Editing an antibody Fv against a Clostridium ErfK/YbiS/YcfS/YnhG family protein

Target sequence: MSLTKEFLCSTGVNGKETPKGTFTVQNKGDWFYTDKYDQGGKYWVGFKGNYLFHSVPFDKEQKKIVDTTLGKPASHGCIRLKVDESKWVYDNVPIGSKVIVK

Starting Fv, numbered sequentially along each chain: VH: EVQLQQSGPELVKPGASVKISCKASGYNFTKDIINWVKQSHGKSLEWIGDIFPQIGFPSYNQKFKARATLTVDKSSSTAYMELRSLTSEDSAVYYCVKEGPRRKKRWWPGVWGTGTTVTVSS VL: DIVMTQSPASLAVSLGQRATISCRASKSVIYLGYDVMHWYQQKPGQPPKLLIYLADKLASGVPVRFSGSGSGTDFTLNIHPVEEEDVATYYCQHDYVGEDTFGSGTKLEIK

Co-folded model of the target and the binder:
Amino acid sequence: MSLTKEFLCSTGVNGKETPKGTFTVQNKGDWFYTDKYDQGGKYWVGFKGNYLFHSVPFDKEQKKIVDTTLGKPASHGCIRLKVDESKWVYDNVPIGSKVIVK
Amino acid sequence: EVQLQQSGPELVKPGASVKISCKASGYNFTKDIINWVKQSHGKSLEWIGDIFPQIGFPSYNQKFKARATLTVDKSSSTAYMELRSLTSEDSAVYYCVKEGPRRKKRWWPGVWGTGTTVTVSS
Amino acid sequence: DIVMTQSPASLAVSLGQRATISCRASKSVIYLGYDVMHWYQQKPGQPPKLLIYLADKLASGVPVRFSGSGSGTDFTLNIHPVEEEDVATYYCQHDYVGEDTFGSGTKLEIK
């Protein structure tokens, strides 16, 4: 098995840790927004309940990135990627793919 | 005004299943997570799981994962919890709970549903 | 996960006196500068009713005889003066981590 792509990401902050373990890609969507955090994400890919890969977070109108942090914990549990890399995962990683979080 | 109206009481036999509804009004159903909580006869509250209607894929407490199914119907703004293979230990009041904002400017705890009593007896 | 330890399990208090209920978290529940700890009152046959949110903020319509205090890991609900209508079970709850956790509850009775 050879490496296809390598992306810098950010996972959940202390106390909001991204779940560790082995999962499968369950579903995908273009955009989500939650009033809970007043944030949304593009090109999301679900792997456990409401835990997702998705872009760095945007505001409700999808106009402004509200947190550009990558490479260190920053989220409420989801896995954040650069916008174009999140799109790559969305486009190229099929439903049913194995997801290992360690 | 945010309201979560739950279906009425259920009396069922051991081994059966129940499916409880939670109809939401007063907010955009797709934009907040719905949690499900169990409360046995005056005991502590247990989290069953949650579902974000926009995503549509639930998370479960491991204790309930084999027997519980959470779904949503966005067109009717209704969340559902099905619990299978019931025993007397499942006799409880079940609540849906809408999460509130958790932001620096605006934080508010969840809104509770009306509750659904499930009684499992032979 | 953060474990909530609530005490006492039951409490009998004379009318007009003070009831004090404690809740201890196994780890700090501070998020974004807030203690994300809440207190609920539950009477038989009713859903839990929010009393105190973010450790010390009184919910709308709740009498001022209810107050919350504490920070980080140690929290207290006070009821003073205790009235007949306060007979209920009281729960603390945190929502700091992905799974919400409630305390085991404290029954308040009038003696």

All structures and binding outcomes here are computed, and none has been tested by experiment.

1. Problem: If you tried heavy-chain F57L/S59K, in CDR-H2, what would you expect for predicted binding? Solution: A decline. Neither the starting design nor this mutant is placed confidently on the target, so contacts cannot explain it. The starting design remains the current lead.

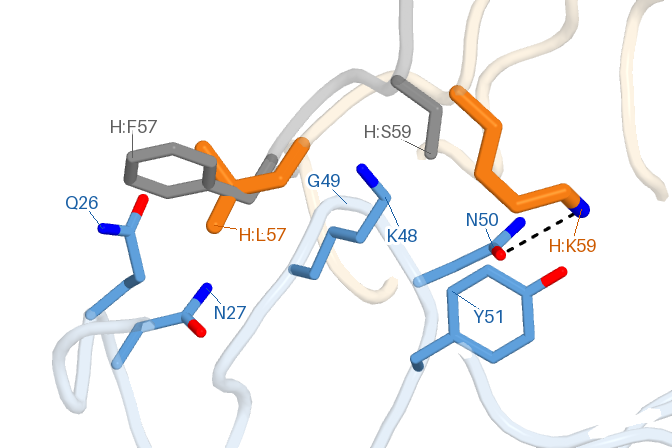
Heavy-chain F57L/S59K near target Q26, N27 and K48 to Y51, with old side chains gray, new ones orange and target residues blue. Throughout, dashed lines are the polar contacts of just the one model drawn; only those that persist from model to model count as bonds in the text.

2. Problem: Is heavy-chain S59E with light-chain Y96H predicted to bind less well than the current lead? Solution: No, better, and both edits are kept. A credible pose emerges, with E59 forming a salt bridge to target K48, while H96 in CDR-L3 makes no consistent contact. Charge pairing may help, though neither edit is tested alone.

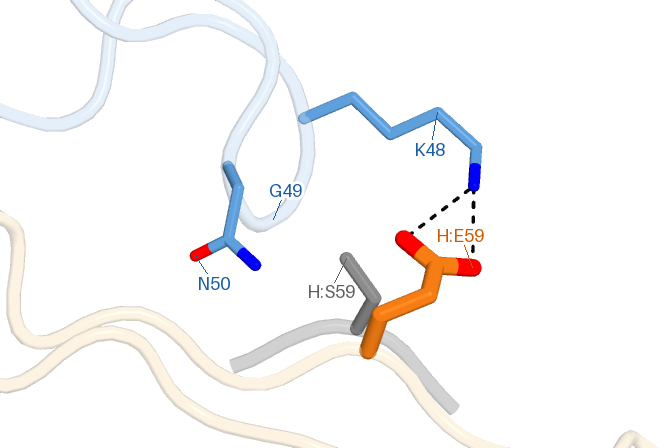
Heavy-chain S59E beside target K48, G49 and N50.

3. Problem: Is heavy-chain D50T/Q54E/R102Y a predicted upgrade? Solution: No, a large downgrade, with no reliable pose. In the current lead, D50 grazes target N50, and Q54, also in CDR-H2, rests on target F32 and hydrogen-bonds to the Y33 backbone. R102 in CDR-H3 lies against target K36 and Y37. Glutamate cannot donate a hydrogen bond as glutamine can, but any of the edits could be responsible.

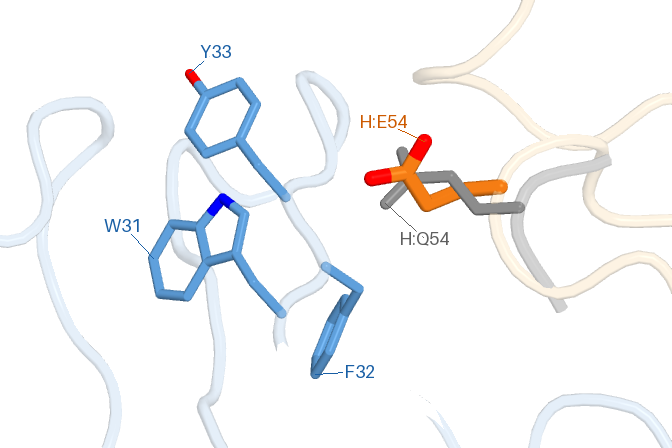
Heavy-chain Q54E beside target W31, F32 and Y33.

4. Problem: Does heavy-chain P58I hurt or help predicted binding? Solution: It hurts badly, and the pose becomes uncertain. P58 only brushes target G49, so its value may lie in proline's rigid ring shaping CDR-H2.

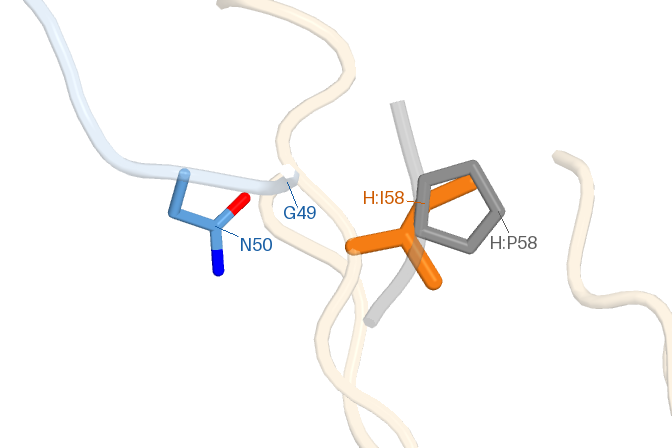
Heavy-chain P58I, laid onto the earlier pose, near target G49 and N50.

5. Problem: Does heavy-chain K31H, in CDR-H1, make a better binder in the model? Solution: Yes, and it becomes the current lead. Both residues lie against target Y33 and use their backbone to hydrogen-bond with target T34 and D35. Lysine also puts a positive charge near target K60, a repulsion that the mostly neutral histidine probably relieves.

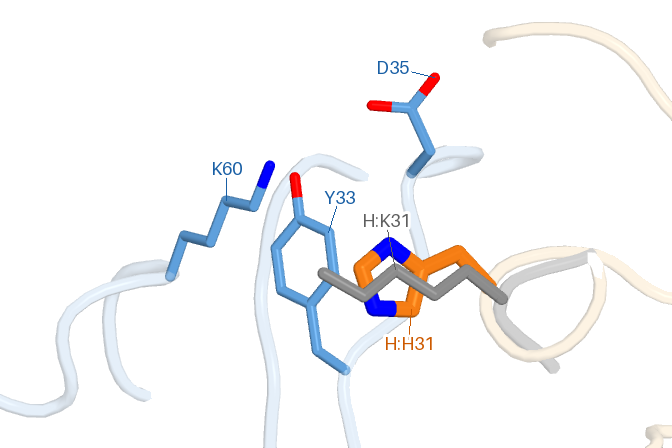
Heavy-chain K31H with target Y33, D35 and K60.

6. Problem: Could you check whether light-chain Y31S gives the target a stronger predicted partner? Solution: It gives a weaker one. This CDR-L1 tyrosine touches target K16 and H76 and hydrogen-bonds to the latter. Serine keeps only the K16 contact, apparently too short to reach H76. Heavy-chain R103 also loses contact with target Y37.

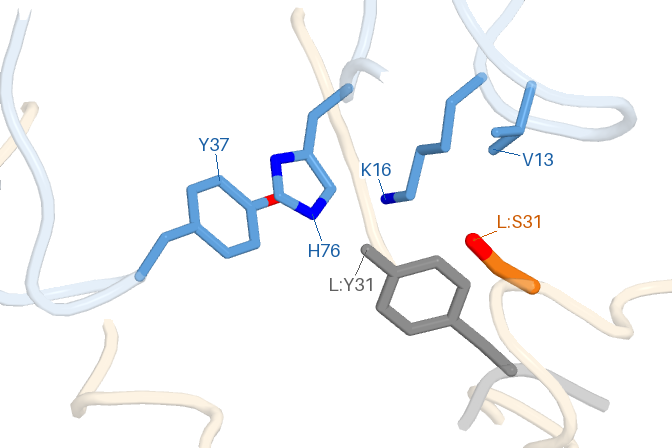
Light-chain Y31S with target V13, K16, Y37 and H76.

7. Problem: What would you anticipate for modelled binding from heavy-chain F52Y/F57S with light-chain V97E? Solution: A decline. In CDR-H2, Y52 gains a hydrogen bond to the target Y33 backbone but loses contact with F32. S57 trades packing on target Q26 for hydrogen bonds to Q26 and N27. In CDR-L3, where valine had no lasting contact, E97 meets target G15 and approaches the like-charged E17. Lost packing and repulsion may outweigh the new bonds.

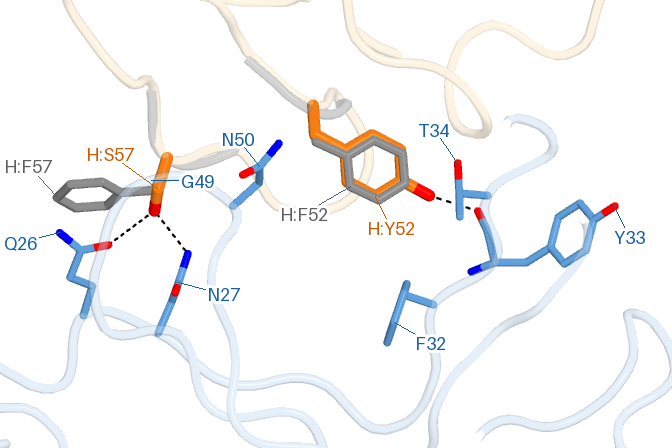
Heavy-chain F52Y/F57S among target Q26, N27, F32 to T34, G49 and N50.

8. Problem: Is heavy-chain D32S/E99D/P101T expected to bind less well than the current lead? Solution: No, better, and all three edits carry forward. In CDR-H1, D32 sits close to the equally negative target D35, whereas S32 hydrogen-bonds to it. In CDR-H3, D99 preserves the salt bridge to target K36, T101 settles against target D35, and the unchanged K98 gains a salt bridge to that aspartate. Together the edits seem to give it friendlier surroundings.

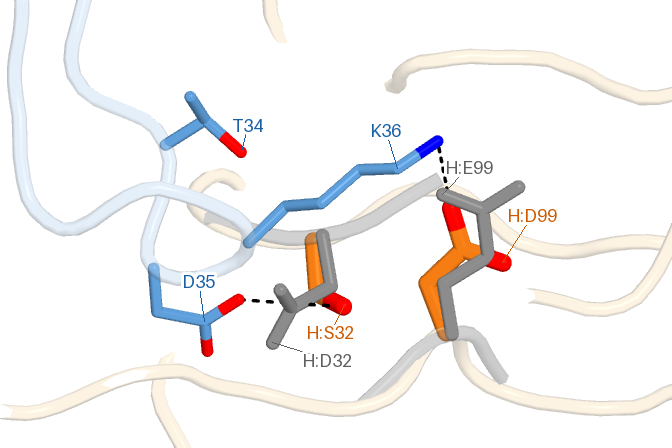
Heavy-chain D32S/E99D with target T34, D35 and K36.

9. Problem: Is heavy-chain H31V/P58R/K98N an upgrade in predicted binding? Solution: No, a steep downgrade. V31 retains histidine's contacts and R58 still skims target G49. However, N98 gives up the salt bridge to target D35, and heavy-chain S32 loses its hydrogen bond there. Both those losses and the missing proline are plausible causes.

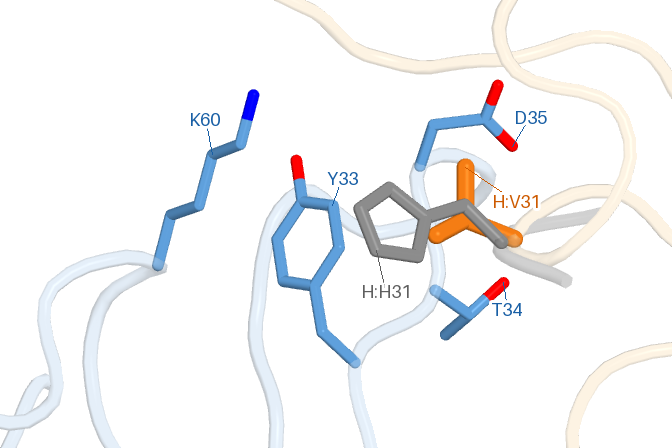
Heavy-chain H31V with target Y33, T34, D35 and K60.

10. Problem: Say whether heavy-chain S32E/F52W/I55L hurts or helps modelled binding. Solution: It hurts greatly, leaving no trustworthy pose. E32 returns an acid to the position facing target D35. W52 enlarges a ring that fits against target F32, T34 and N50, and L55 reshapes a CDR-H2 side chain resting on target W44 and L52. Repulsion or crowding could be at work.

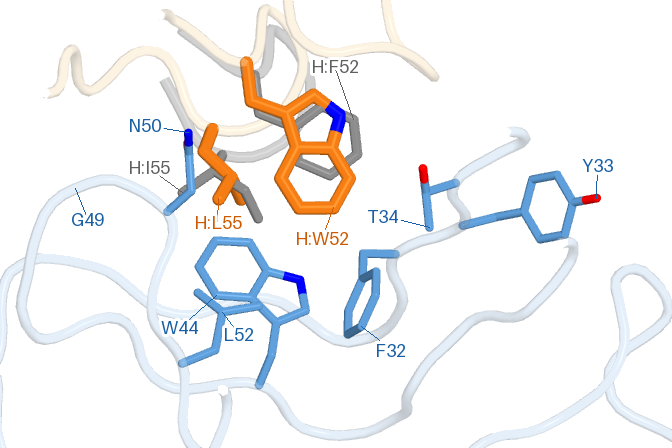
Heavy-chain F52W/I55L among target F32 to T34, W44, G49, N50 and L52.

11. Problem: Does heavy-chain F57N make a better predicted binder? Solution: No, it is about the same and is not kept. Phenylalanine leans on target Q26 and N27, while asparagine hydrogen-bonds to both and touches G49. These polar target side chains seem to accept either kind of partner.

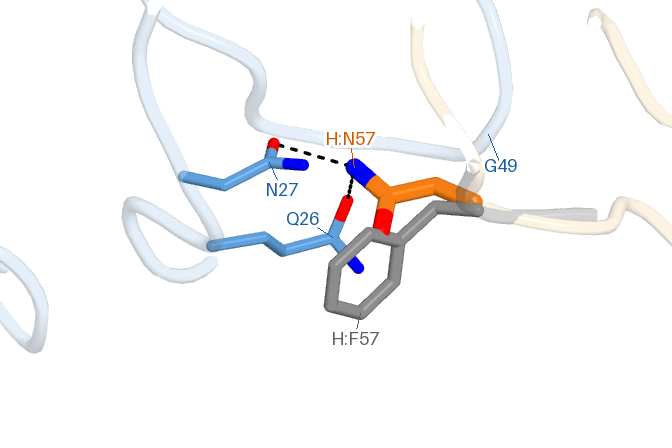
Heavy-chain F57N with target Q26, N27 and G49.

12. Problem: Would heavy-chain F52Y alone give the target a stronger partner in the model? Solution: No, a weaker one. Tyrosine keeps the packing on target F32, T34 and N50 and adds hydrogen bonds to the Y33 and T34 backbone. Yet heavy-chain H31 and R102 lose backbone bonds to target T34 and D35, and light-chain D95 loses its salt bridge to target K16. Accommodating the hydroxyl may unsettle the wider interface.

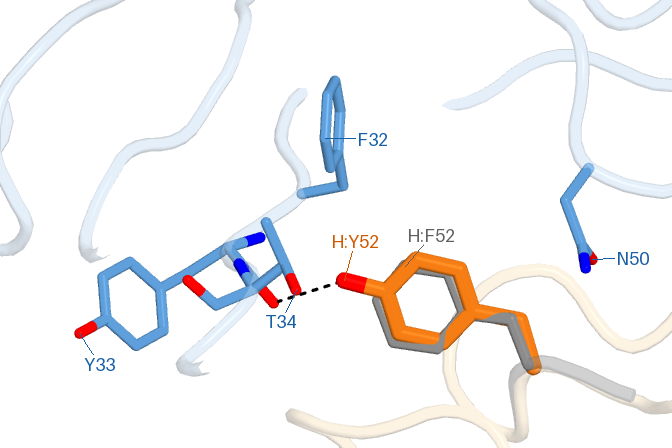
Heavy-chain F52Y with target F32, Y33, T34 and N50.

13. Problem: If you tried heavy-chain I51L, what would you expect for computed binding? Solution: Essentially no change, so the current lead stays. This CDR-H2 isoleucine has no stable target contact, and the similarly hydrophobic leucine only grazes target N50.

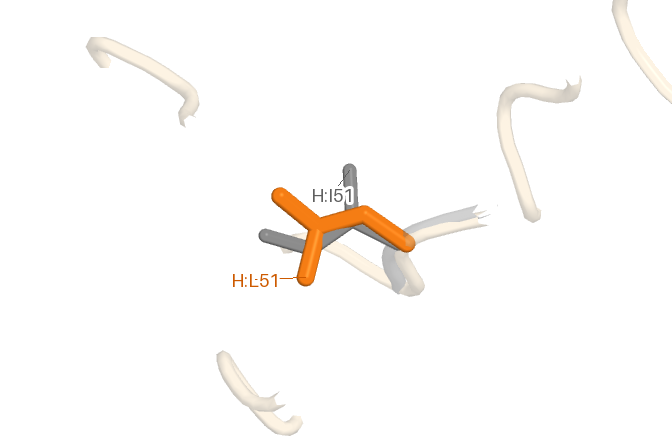
Heavy-chain I51L, with no target residue close enough to draw.

14. Problem: Is heavy-chain T30S/S32N with light-chain D95P predicted to bind less well than the current lead? Solution: Yes, much less well. In CDR-H1, position 30 stays marginal to target Y33, and N32 still hydrogen-bonds to target D35. In CDR-L3, P95 forfeits the salt bridge to target K16. Heavy-chain R103 takes over from K98 at target D35, and backbone bonds nearby are lost or shifted. The missing acid is a suspect, though not isolated.

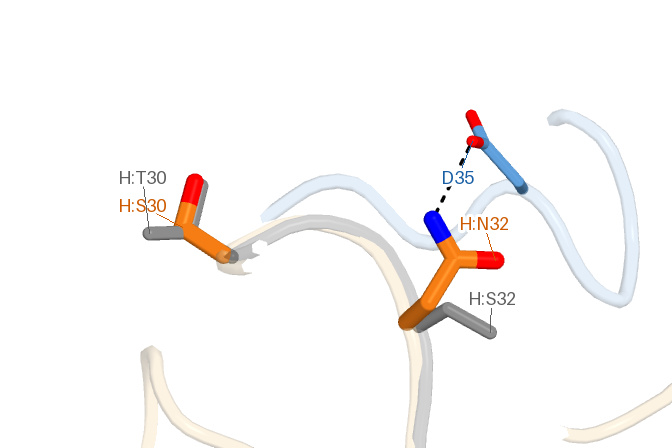
Heavy-chain T30S/S32N with target D35.

15. Problem: Is heavy-chain K104R, in CDR-H3, a modelled upgrade? Solution: No, a sideways move that is not adopted. Lysine hardly reaches target D38, whereas R104 bonds to it through its backbone and forms a salt bridge with target E61. Heavy-chain H31 loses its bond to target T34, which may offset those gains.

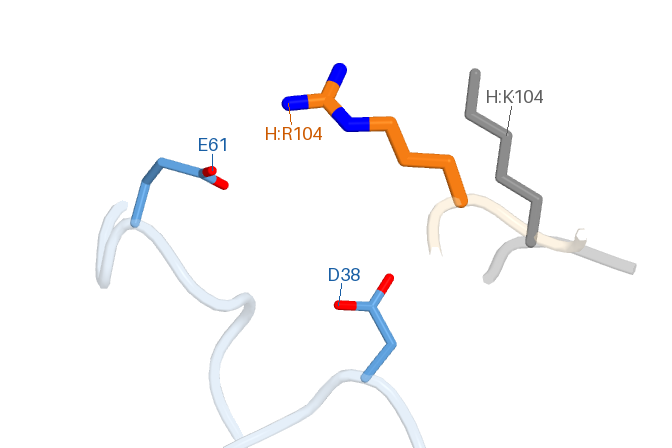
Heavy-chain K104R with target D38 and E61.

16. Problem: Does heavy-chain I55T/R102K with light-chain D95E hurt or help predicted binding? Solution: It hurts severely. The smaller, more polar T55 keeps target N27 and W44 but loses L52, and neighboring heavy-chain F52 and Q54 each lose a contact. K102 preserves arginine's contacts, while E95 moves its salt bridge from target K16 to K36. Poorer hydrophobic packing and the redirected charge may both contribute.

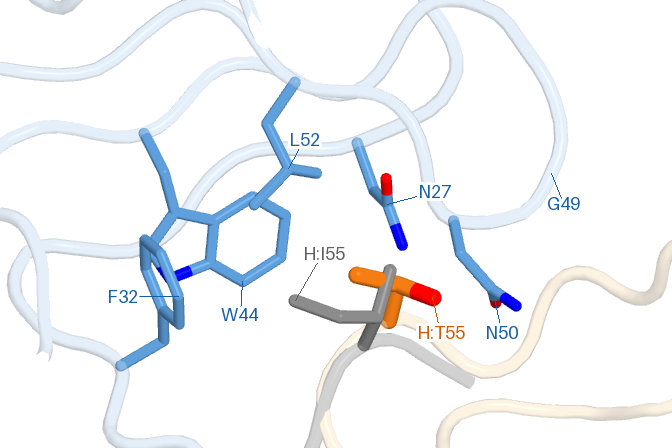
Heavy-chain I55T among target N27, F32, W44, G49, N50 and L52.

17. Problem: Does heavy-chain S32T/P58R/E59V make a better binder in the prediction? Solution: No, a far worse one that cannot be placed with confidence. T32 adds bulk where serine bonds to target D35, R58 replaces the proline, and V59 cannot form a salt bridge with target K48. Their separate effects are unknown.

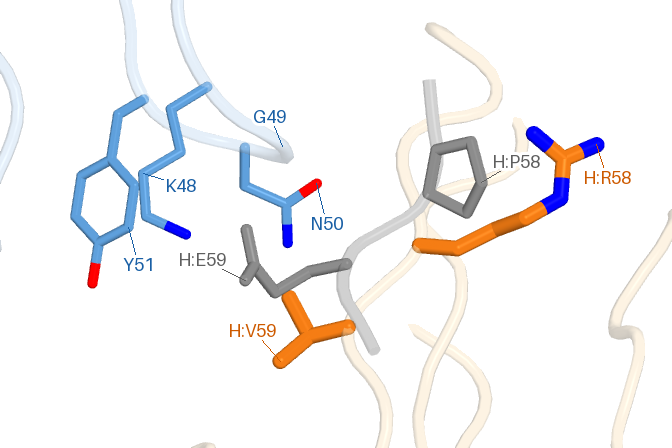
Heavy-chain P58R/E59V near target K48 to Y51.

The best design is mutant 8, carrying heavy-chain K31H/D32S/S59E/E99D/P101T and light-chain Y96H. It has a confident modelled interface and is predicted to bind far better than the start.

Its sequence: VH: EVQLQQSGPELVKPGASVKISCKASGYNFTHSIINWVKQSHGKSLEWIGDIFPQIGFPEYNQKFKARATLTVDKSSSTAYMELRSLTSEDSAVYYCVKDGTRRKKRWWPGVWGTGTTVTVSS VL: DIVMTQSPASLAVSLGQRATISCRASKSVIYLGYDVMHWYQQKPGQPPKLLIYLADKLASGVPVRFSGSGSGTDFTLNIHPVEEEDVATYYCQHDHVGEDTFGSGTKLEIK

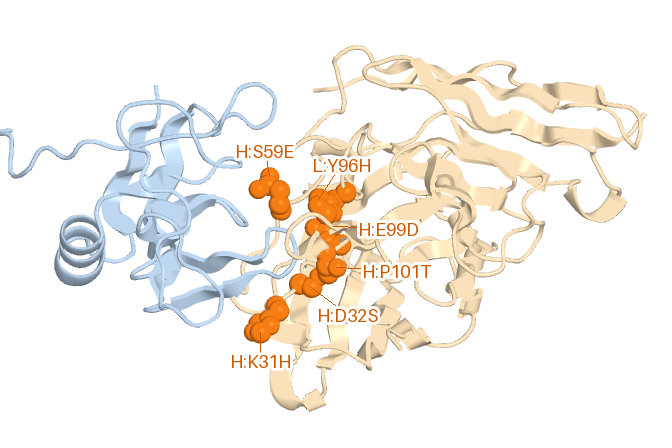
The final complex, with the target pale blue, the binder pale orange and side chains that differ from the start as orange spheres.

The predictions favor a binder that complements the target stretch from F32 to Y37. On the heavy chain, that means a mostly neutral H31, a small polar S32, T101 and a positive K98 around target D35, with Q54 and R102 bonding to the target backbone. Acids meet the target's lysines: heavy-chain E59 at K48, heavy-chain D99 at K36 and light-chain D95 at K16. Much of this support comes from combined edits.

The predictions also favor hydrophobic heavy-chain F52 against target F32 and I55 against target W44 and L52, proline at heavy-chain 58, and a tyrosine at light-chain 31 that reaches target H76. Heavy-chain 51, 57 and 104 tolerate the single edits tried. Avoid like charges near target D35 and K60, replacing the proline, shortening that tyrosine, or adding a hydroxyl at heavy-chain 52, where extra hydrogen bonds come with weaker predicted binding.